# Side-chain substitutions in a minibinder against the MKP1 phosphatase domain

A methionine, flanked by two phenylalanines, a cysteine and a leucine, marked the largely helical site examined on the tyrosine-protein phosphatase domain of *Arabidopsis thaliana* MKP1. Charged and polar residues bordered this hydrophobic patch.

Target sequence: ECSKVADHIYVGGDAVAKDKSILKNNGITHILNCVGFICPEYFKSDFCYRSLWLQDSPSEDITSILYDVFDYFEDVREQSGRIFVHCCQGVSRSTSLVIAYLMWREGQSFDDAFQYVKSARGIADPNMGFACQLLQCQKRVHA

Starting binder sequence: SEERRKELLKRARDHFKLAEAAFKSYRNGEPFEIAGLTFSPDELPDLVRMHILFGRALIREAAQQ

Modelled complex:
């Protein structure tokens, strides 16, 4: 299932990442692959790819890469593109990055950003480490 | 499935227990450790609220199973 979670951001799992027609039907131009060690770049001639290597583990540090991810989301938005962000299930890694972006871009609290993403994608379920890391960086990303 | 529902409810209960533990640390002016991170007493009200939020979301999801 491909979920629109912001004007230019879509989230899903590997099943959507493998389906060119779903990606094209949603107007996807760019793909952020959170699981580069598992999922290849399925359609390199059709979409612009960026890959990350994130484990779905409470000990995985996502805060160190957040501003690089934000820059990429902003680059896509400025090009009037649409970005598909995925991991294996579209539950923890990809949704956590979008939550962080909404916190930064829209000034939302972690709670509000989580509820917003959860309402758009009912299976969103960041692991506890990602959630705690984002909660602690909330003041930093809000300035 | 019934197995999925029971799993979600167990996770919800775990979050409420963590909220309670974090609140106890807040009341005592003590830091709280979770997920390899240390939360200062000033940060604990937000952490308590987050756990309650997650527990309630899990209960809602369980009801849809």
């Amino acid at each position: 299932e491909c979920s629109k979670v912001a004007d230019h951001i879509y989230v899903g799992g590997d099943a959507v990442a493998k389906d060119k027609s779903i990606l094209k039907n949603n107007g996807i131009t760019h793909i952020l692959n959170c699981v580069g060690f598992i999922c290849p770049e399925y359609f390199k001639s059709d979409f612009c790819y960026r890959s990350l290597w994130l484990q779905d583990s409470p000990s995985e540090d996502i805060t160190s890469i957040l501003y690089d991810v934000f820059d990429y989301f902003e680059d896509v938005r400025e090009q009037s593109g649409r970005i598909f962000v995925h991991c294996c299930q579209g539950v923890s890694r990809s949704t956590s990055l979008v939550i962080a972006y909404l916190m930064w871009r829209e000034g939302q609290s972690f709670d509000d950003a989580f509820q917003y993403v959860k309402s758009a994608r009912g299976i969103a379920d960041p692991n506890m480490g990602f959630a705690c890391q984002l909660l602690q960086c909330q003041k930093r990303v809000h300035a | 499935s019934e197995e999925r529902r029971k799993e979600l409810l167990k996770r919800a209960r775990d979050h409420f227990k963590l909220a309670e533990a974090a609140f106890k640390s807040y009341r005592n002016g003590e830091p709280f450790e979770i997920a390899g991170l240390t939360f200062s007493p000033d940060e604990l009200p937000d952490l308590v609220r987050m756990h309650i939020l997650f527990g309630r979301a899990l209960i809602r999801e369980a009801a849809q199973q």

The 65-residue binder met the site with two helices and two short strands. Below, residues numbered up to 65 belong to the binder, and those from 110 upward to the target. All structures were predicted, and every effect on binding was computed from them rather than measured.

## H15D

H15, in the binder's first helix, rested against target M128. For the H15D variant, binding was expected to be on par with that of the starting design, which remained the running best. The shorter aspartate only grazed M128, suggesting that this contact was dispensable in the starting interface.

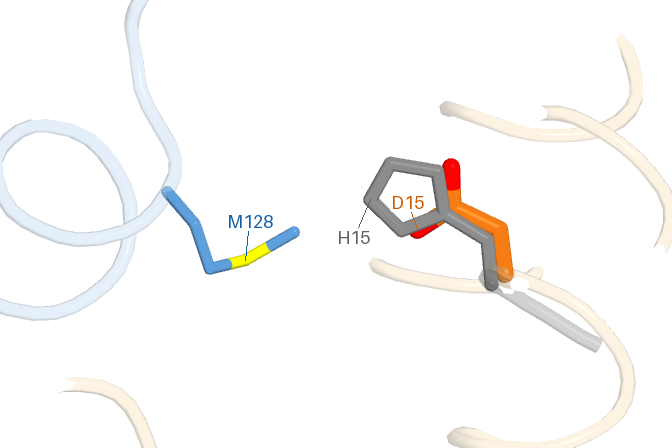
H15D beside target M128, with the old side chain in gray, the new one in orange and the target residue in blue. Each close-up shows one of several predicted models, with close polar atoms joined by dashes; a bond that most other predictions lack is treated as absent in the text.

## E43L/R49N

In the second helix, E43 lightly touched target Q136, as R49 did D111. E43L/R49N was predicted to weaken binding. L43 packed against Q136, but N49 stayed marginal and the salt bridge from binder E61 to K118 disappeared. Removing a positive charge near D111 may have contributed.

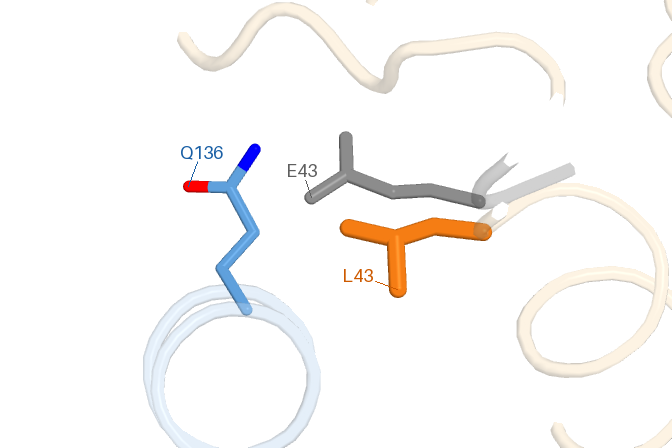
E43L beside target Q136.

## L37S/M50V

L37, on the second strand, lay against target C132, Q133 and Q136, while M50, in the second helix, covered F110, M128, A131 and L135. The modelled L37S/M50V variant was far less able to bind. No reliable bound arrangement emerged, plausibly because shortening both side chains removed too much hydrophobic surface.

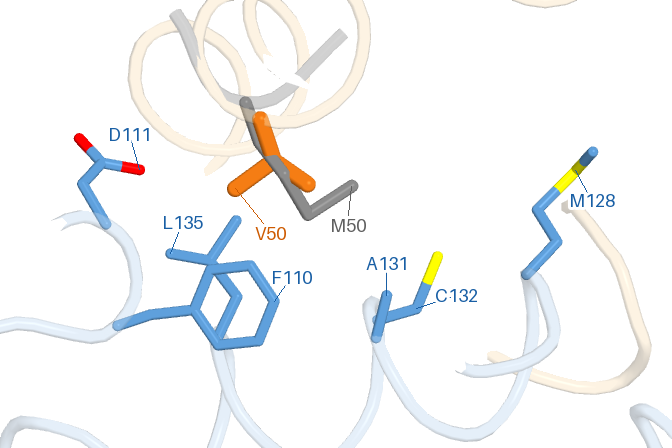
M50V among target F110, M128, A131, C132 and L135.

## E61S

E61, late in the second helix, formed a salt bridge with target K118. With serine there, expected binding matched that of the running best, which was retained. S61 scarcely reached K118, and binder I34 lost its packing on M128, so neither contact appeared essential.

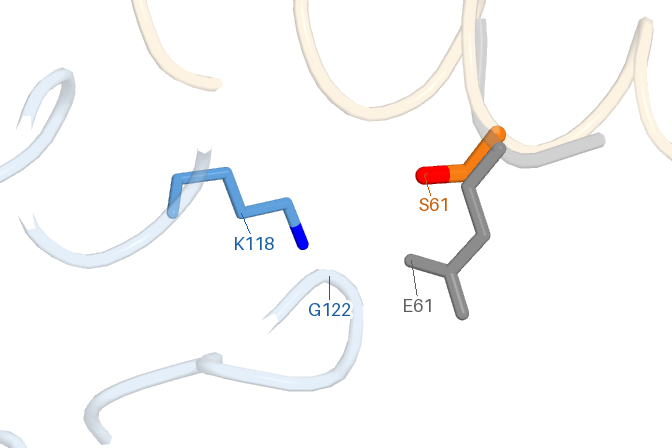
E61S near target K118 and G122.

## R49D

R49 made only glancing contact with target D111. Substituting aspartate weakened predicted binding. D49 was equally peripheral, but charges act beyond direct contact, and attraction to D111 had probably become repulsion.

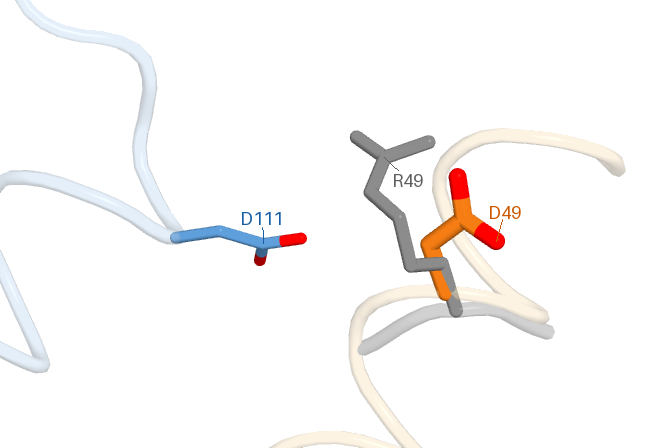
R49D beside target D111.

## R49Y

The same arginine at the edge of D111 was next replaced by tyrosine. R49Y was computed to leave the binder far less able to bind. Y49 did pack against D111, but an aromatic ring may have screened the carboxylate from water without supplying a compensating charge.

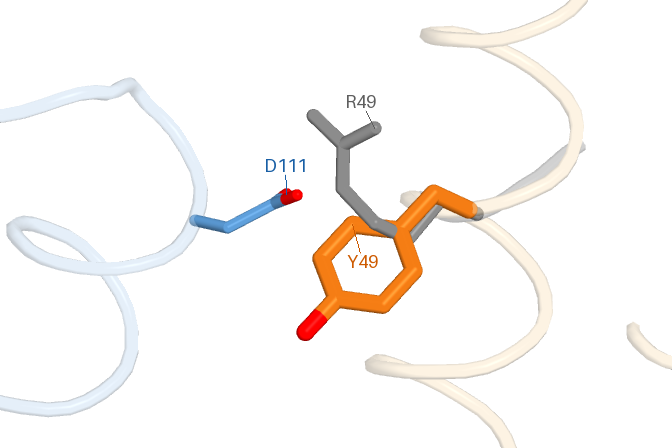
R49Y beside target D111.

## F39H/F54L

F39, on the second strand, contacted target C132 and Q136, and F54, in the second helix, contacted F110, F114, M128 and A131. For F39H/F54L, binding was expected to be weaker than the running best's. H39 kept only Q136 and L54 only F114. Binder L18 gained M128 and M50 gained C132, but L37 lost Q136. The more polar histidine may have loosened the strand.

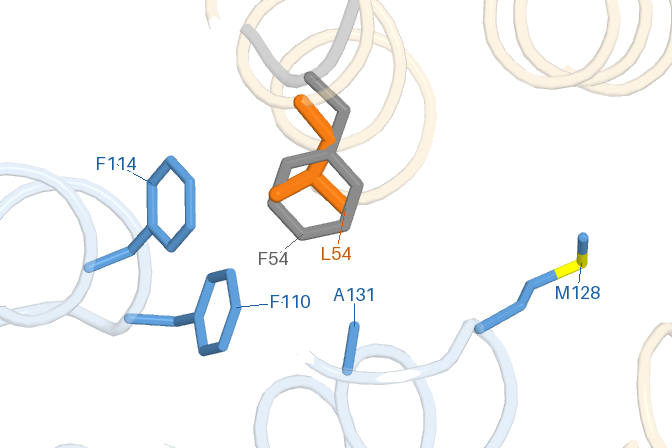
F54L, from the paired variant, among target F110, F114, M128 and A131.

## F54L

F54, with its ring against F110, F114, M128 and A131, was then changed to leucine alone. F54L strengthened predicted binding and became the running best. L54 held F110 and F114, while L18 again reached M128 and M50 reached C132. The smaller side chain apparently let its neighbours settle against the target, and the comparison implicated F39H in the preceding loss.

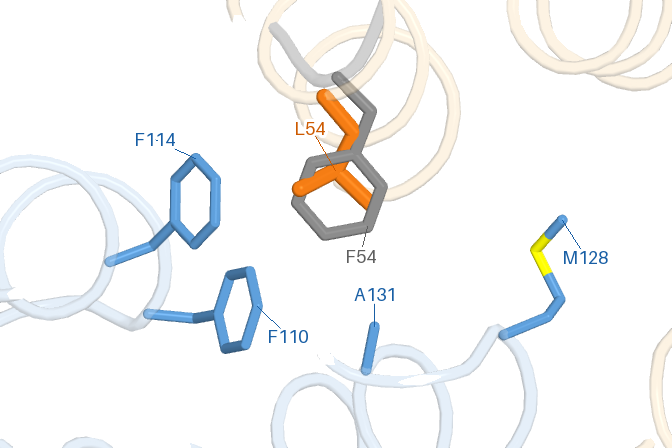
F54L among target F110, F114, M128 and A131.

## M50L

M50 now lay against target F110, A131, C132 and L135. The M50L variant was predicted to be less able to bind. Leucine kept the same partners and R49 gained a salt bridge with D111, so the contacts did not explain the loss. Flexible, unbranched methionine may simply have fitted better.

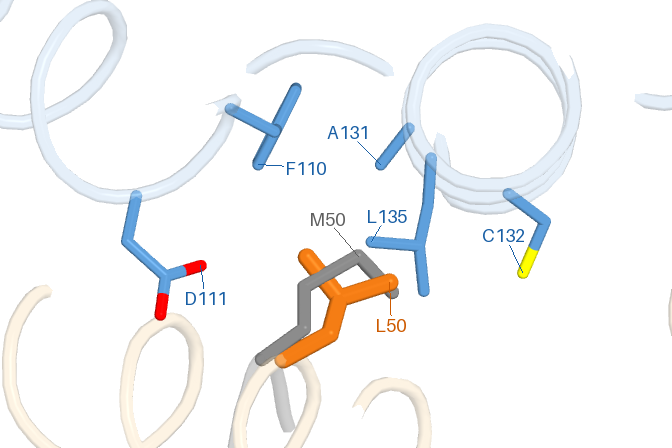
M50L among target F110, A131, C132 and L135.

## L18S

L18, in the first helix, leaned on target M128. For L18S, expected binding was level with the running best's, and leucine was retained. Serine largely gave up M128, although a new salt bridge between R49 and D111 may have compensated.

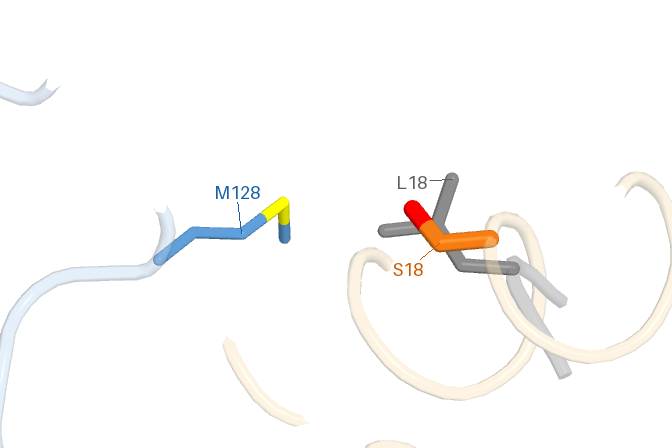
L18S beside target M128.

## R11K/E43Q

R11, in the first helix, formed a salt bridge with target D125, and E43 brushed Q136. R11K/E43Q slightly strengthened computed binding and was carried forward. K11 preserved the bridge and Q43 remained marginal, so the contacts neither explained the gain nor assigned it to one substitution.

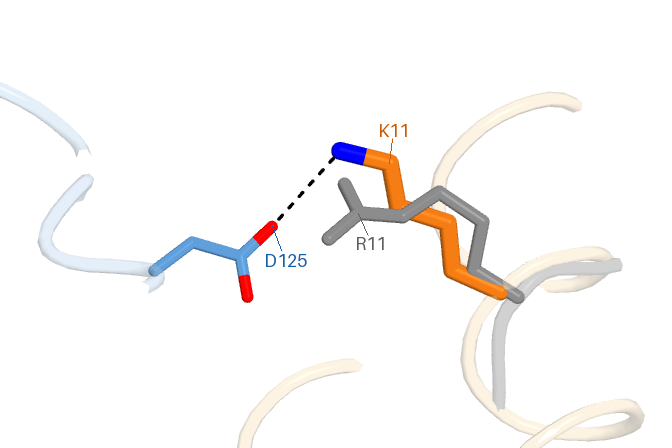
R11K beside target D125.

## A57W/L58R

In the second helix, A57 sat against target F114 and L58 just reached D125. A57W/L58R was predicted to leave the binder less able to bind. W57 contacted F114 and K118, and R58 bridged to D125 but approached the like charge of K118. Binder A35 gained M128, whereas L18 lost M128, M50 lost C132 and L53 lost F114. Bulk, repulsion or both may have displaced the helix.

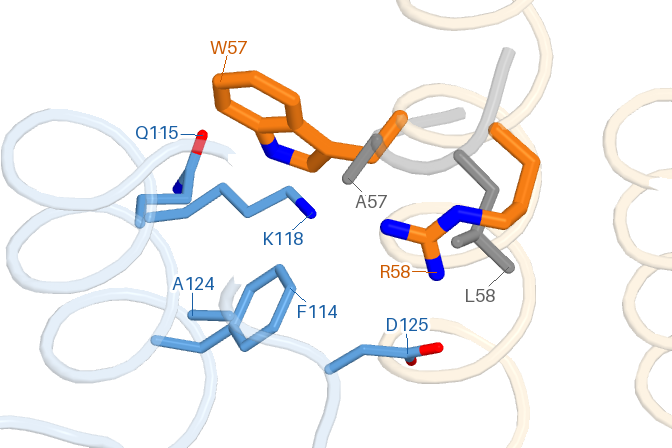
A57W/L58R near target F114, K118 and D125.

## S25A/L58H

S25, in the first helix, had no persistent target contact, and L58 skimmed D125. For S25A/L58H, binding was expected to equal that of the running best, which stood. Neither replacement added a contact, consistent with both positions being peripheral.

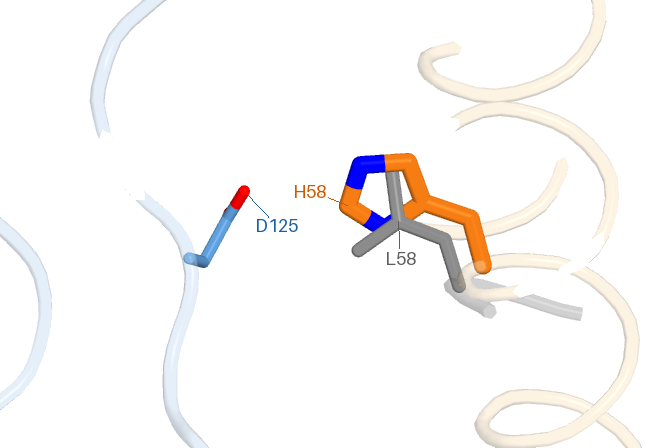
L58H beside target D125.

## A57E/L58K

A57, against F114, and L58, at the fringe of D125, next received charged side chains. A57E/L58K weakened modelled binding. K58 formed a salt bridge with D125, while E57 remained against F114. The cost of holding a carboxylate against a nonpolar ring may have outweighed the new bridge.

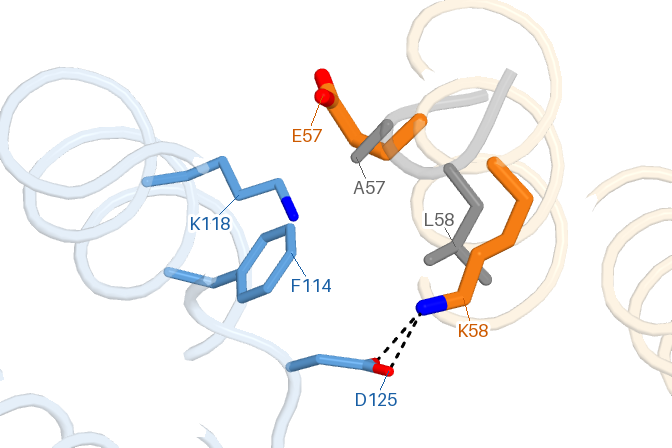
A57E/L58K near target F114, K118 and D125.

## H15D on the R11K/E43Q/F54L background

H15 still rested on target M128 when aspartate was tried again. This time H15D was predicted to leave the binder far less able to bind. D15 only grazed M128, just as before, so the contacts did not account for the difference. Possibly H15 mattered more once F54L had withdrawn positions 50 and 54 from the methionine.

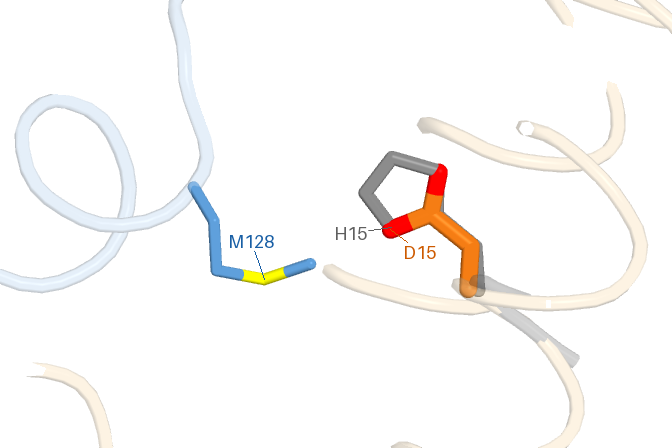
H15D beside target M128.

## L18Y/L54Y

L18 touched target M128, and L54 touched F110 and F114. For L18Y/L54Y, expected binding was on par with the running best's, and both leucines stayed. Y18 kept M128, while Y54 kept F114 and hydrogen-bonded to D125 and the P126 backbone. Binder A35 reached M128, A57 reached K118, and L53 made a backbone hydrogen bond to Q115. These gains were perhaps cancelled by packing lost between position 54 and F110, between M50 and C132, and between L53 and both F114 and Q115.

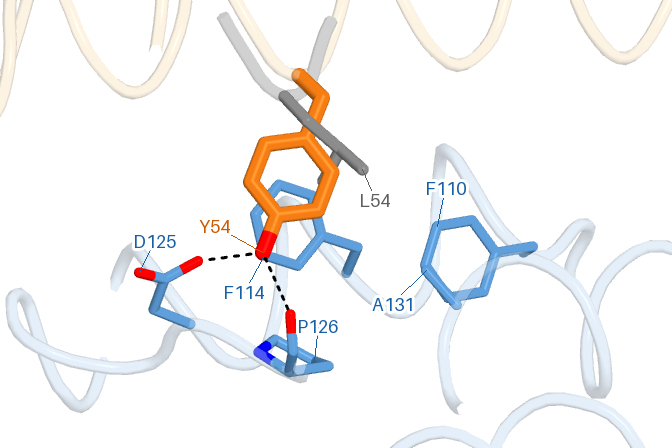
L54Y among target F110, F114, D125 and P126.

## K6R/L54F

K6, in the first helix, made no lasting target contact, whereas L54 contacted F110 and F114. K6R/L54F was computed to weaken binding. F54 added P126 and A131, M50 regained M128 and A57 reached K118, but L18 lost M128 and M50 lost C132. This undid the contacts gained with F54L alone, making phenylalanine the likelier cause. Unlike tyrosine, it offered no hydrogen bonds to offset its bulk.

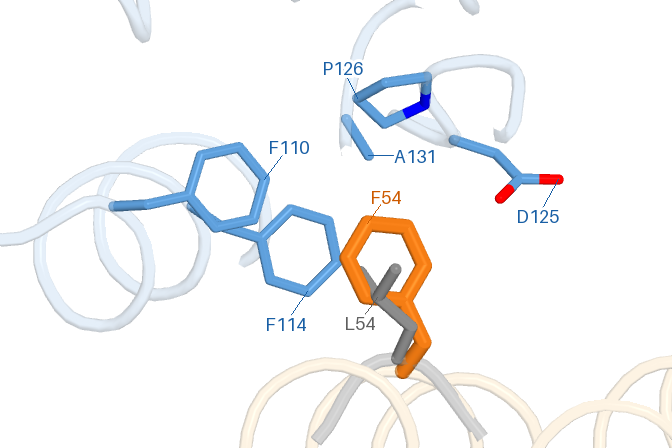
L54F among target F110, F114, P126 and A131.

## D14E/H51L

D14, in the first helix, lacked a stable target contact, and H51, in the second, lay against M128. D14E/H51L was predicted to leave the binder slightly better able to bind, and it became the running best. E14 remained uninvolved, L51 kept M128, and the loop residue A35 replaced L18 against that methionine. Leucine may have suited the nonpolar thioether better than histidine did, although neither substitution was tested alone.

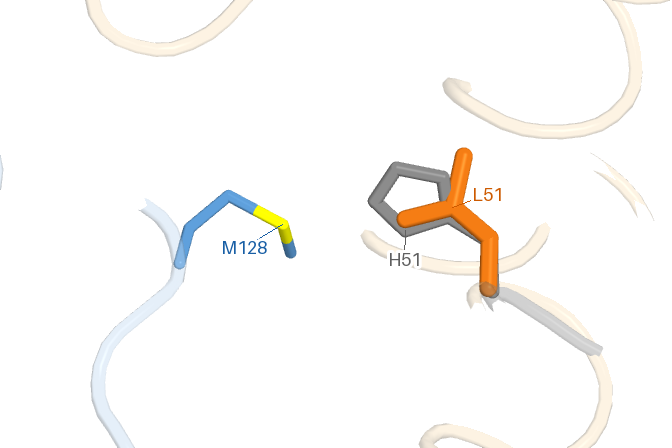
H51L beside target M128.

## R49H/A57W

R49 lay at the margin of target D111, and A57 against F114. For R49H/A57W, binding was expected to be weaker than the running best's. H49 hardly contacted D111, while W57 spread across F114, Q115 and K118. Either the lost charge or the added bulk could have been responsible, as both had accompanied earlier losses.

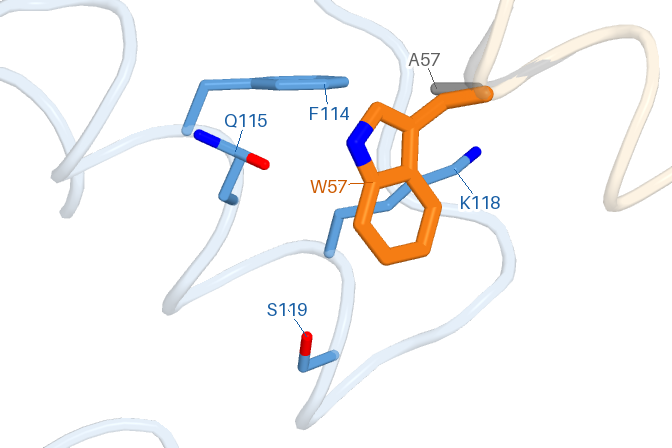
A57W near target F114, Q115, K118 and S119.

## R11K/D14E/E43Q/H51L/F54L and the preferences of the site

The best design overall combined these five substitutions. Its interface was modelled with confidence, and its predicted binding was far stronger than that of the starting design.

Final binder sequence: SEERRKELLKKAREHFKLAEAAFKSYRNGEPFEIAGLTFSPDQLPDLVRMLILLGRALIREAAQQ

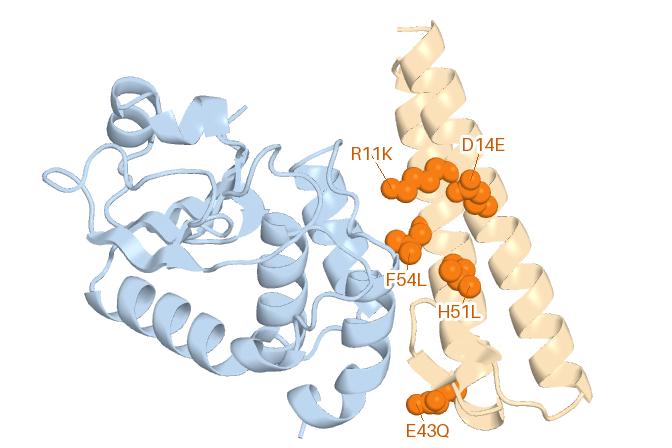
The final complex, with the target in pale blue, the binder in pale orange and the substituted side chains as orange spheres.

The predictions favored a closely fitted hydrophobic face on the binder's second helix. Methionine at 50 covered target F110, A131, C132 and L135, with D46 and L47 also against L135, while L53, L54 and a small A57 met F114. Target M128 was enclosed by binder H15, I34, A35 and L51. On the second strand, nonpolar L37 and F39 covered C132 and Q136, and T38 added a backbone hydrogen bond to Q136. At the rim, the favored designs kept positive residues at 11 and 49, facing D125 and D111, whereas the bridge from E61 to K118 appeared optional.

The predictions argued against removing the positive charge at 49, placing a branched side chain at 50, or using histidine at 39, phenylalanine at 54 or, in the refined interface, aspartate at 15. Serine at 37 and bulky or acidic residues at 57 were also disfavored, though only in paired substitutions. Additional contacts alone did not reliably improve predicted binding, which appeared to depend more on side chains whose size and charge suited the surface beneath them.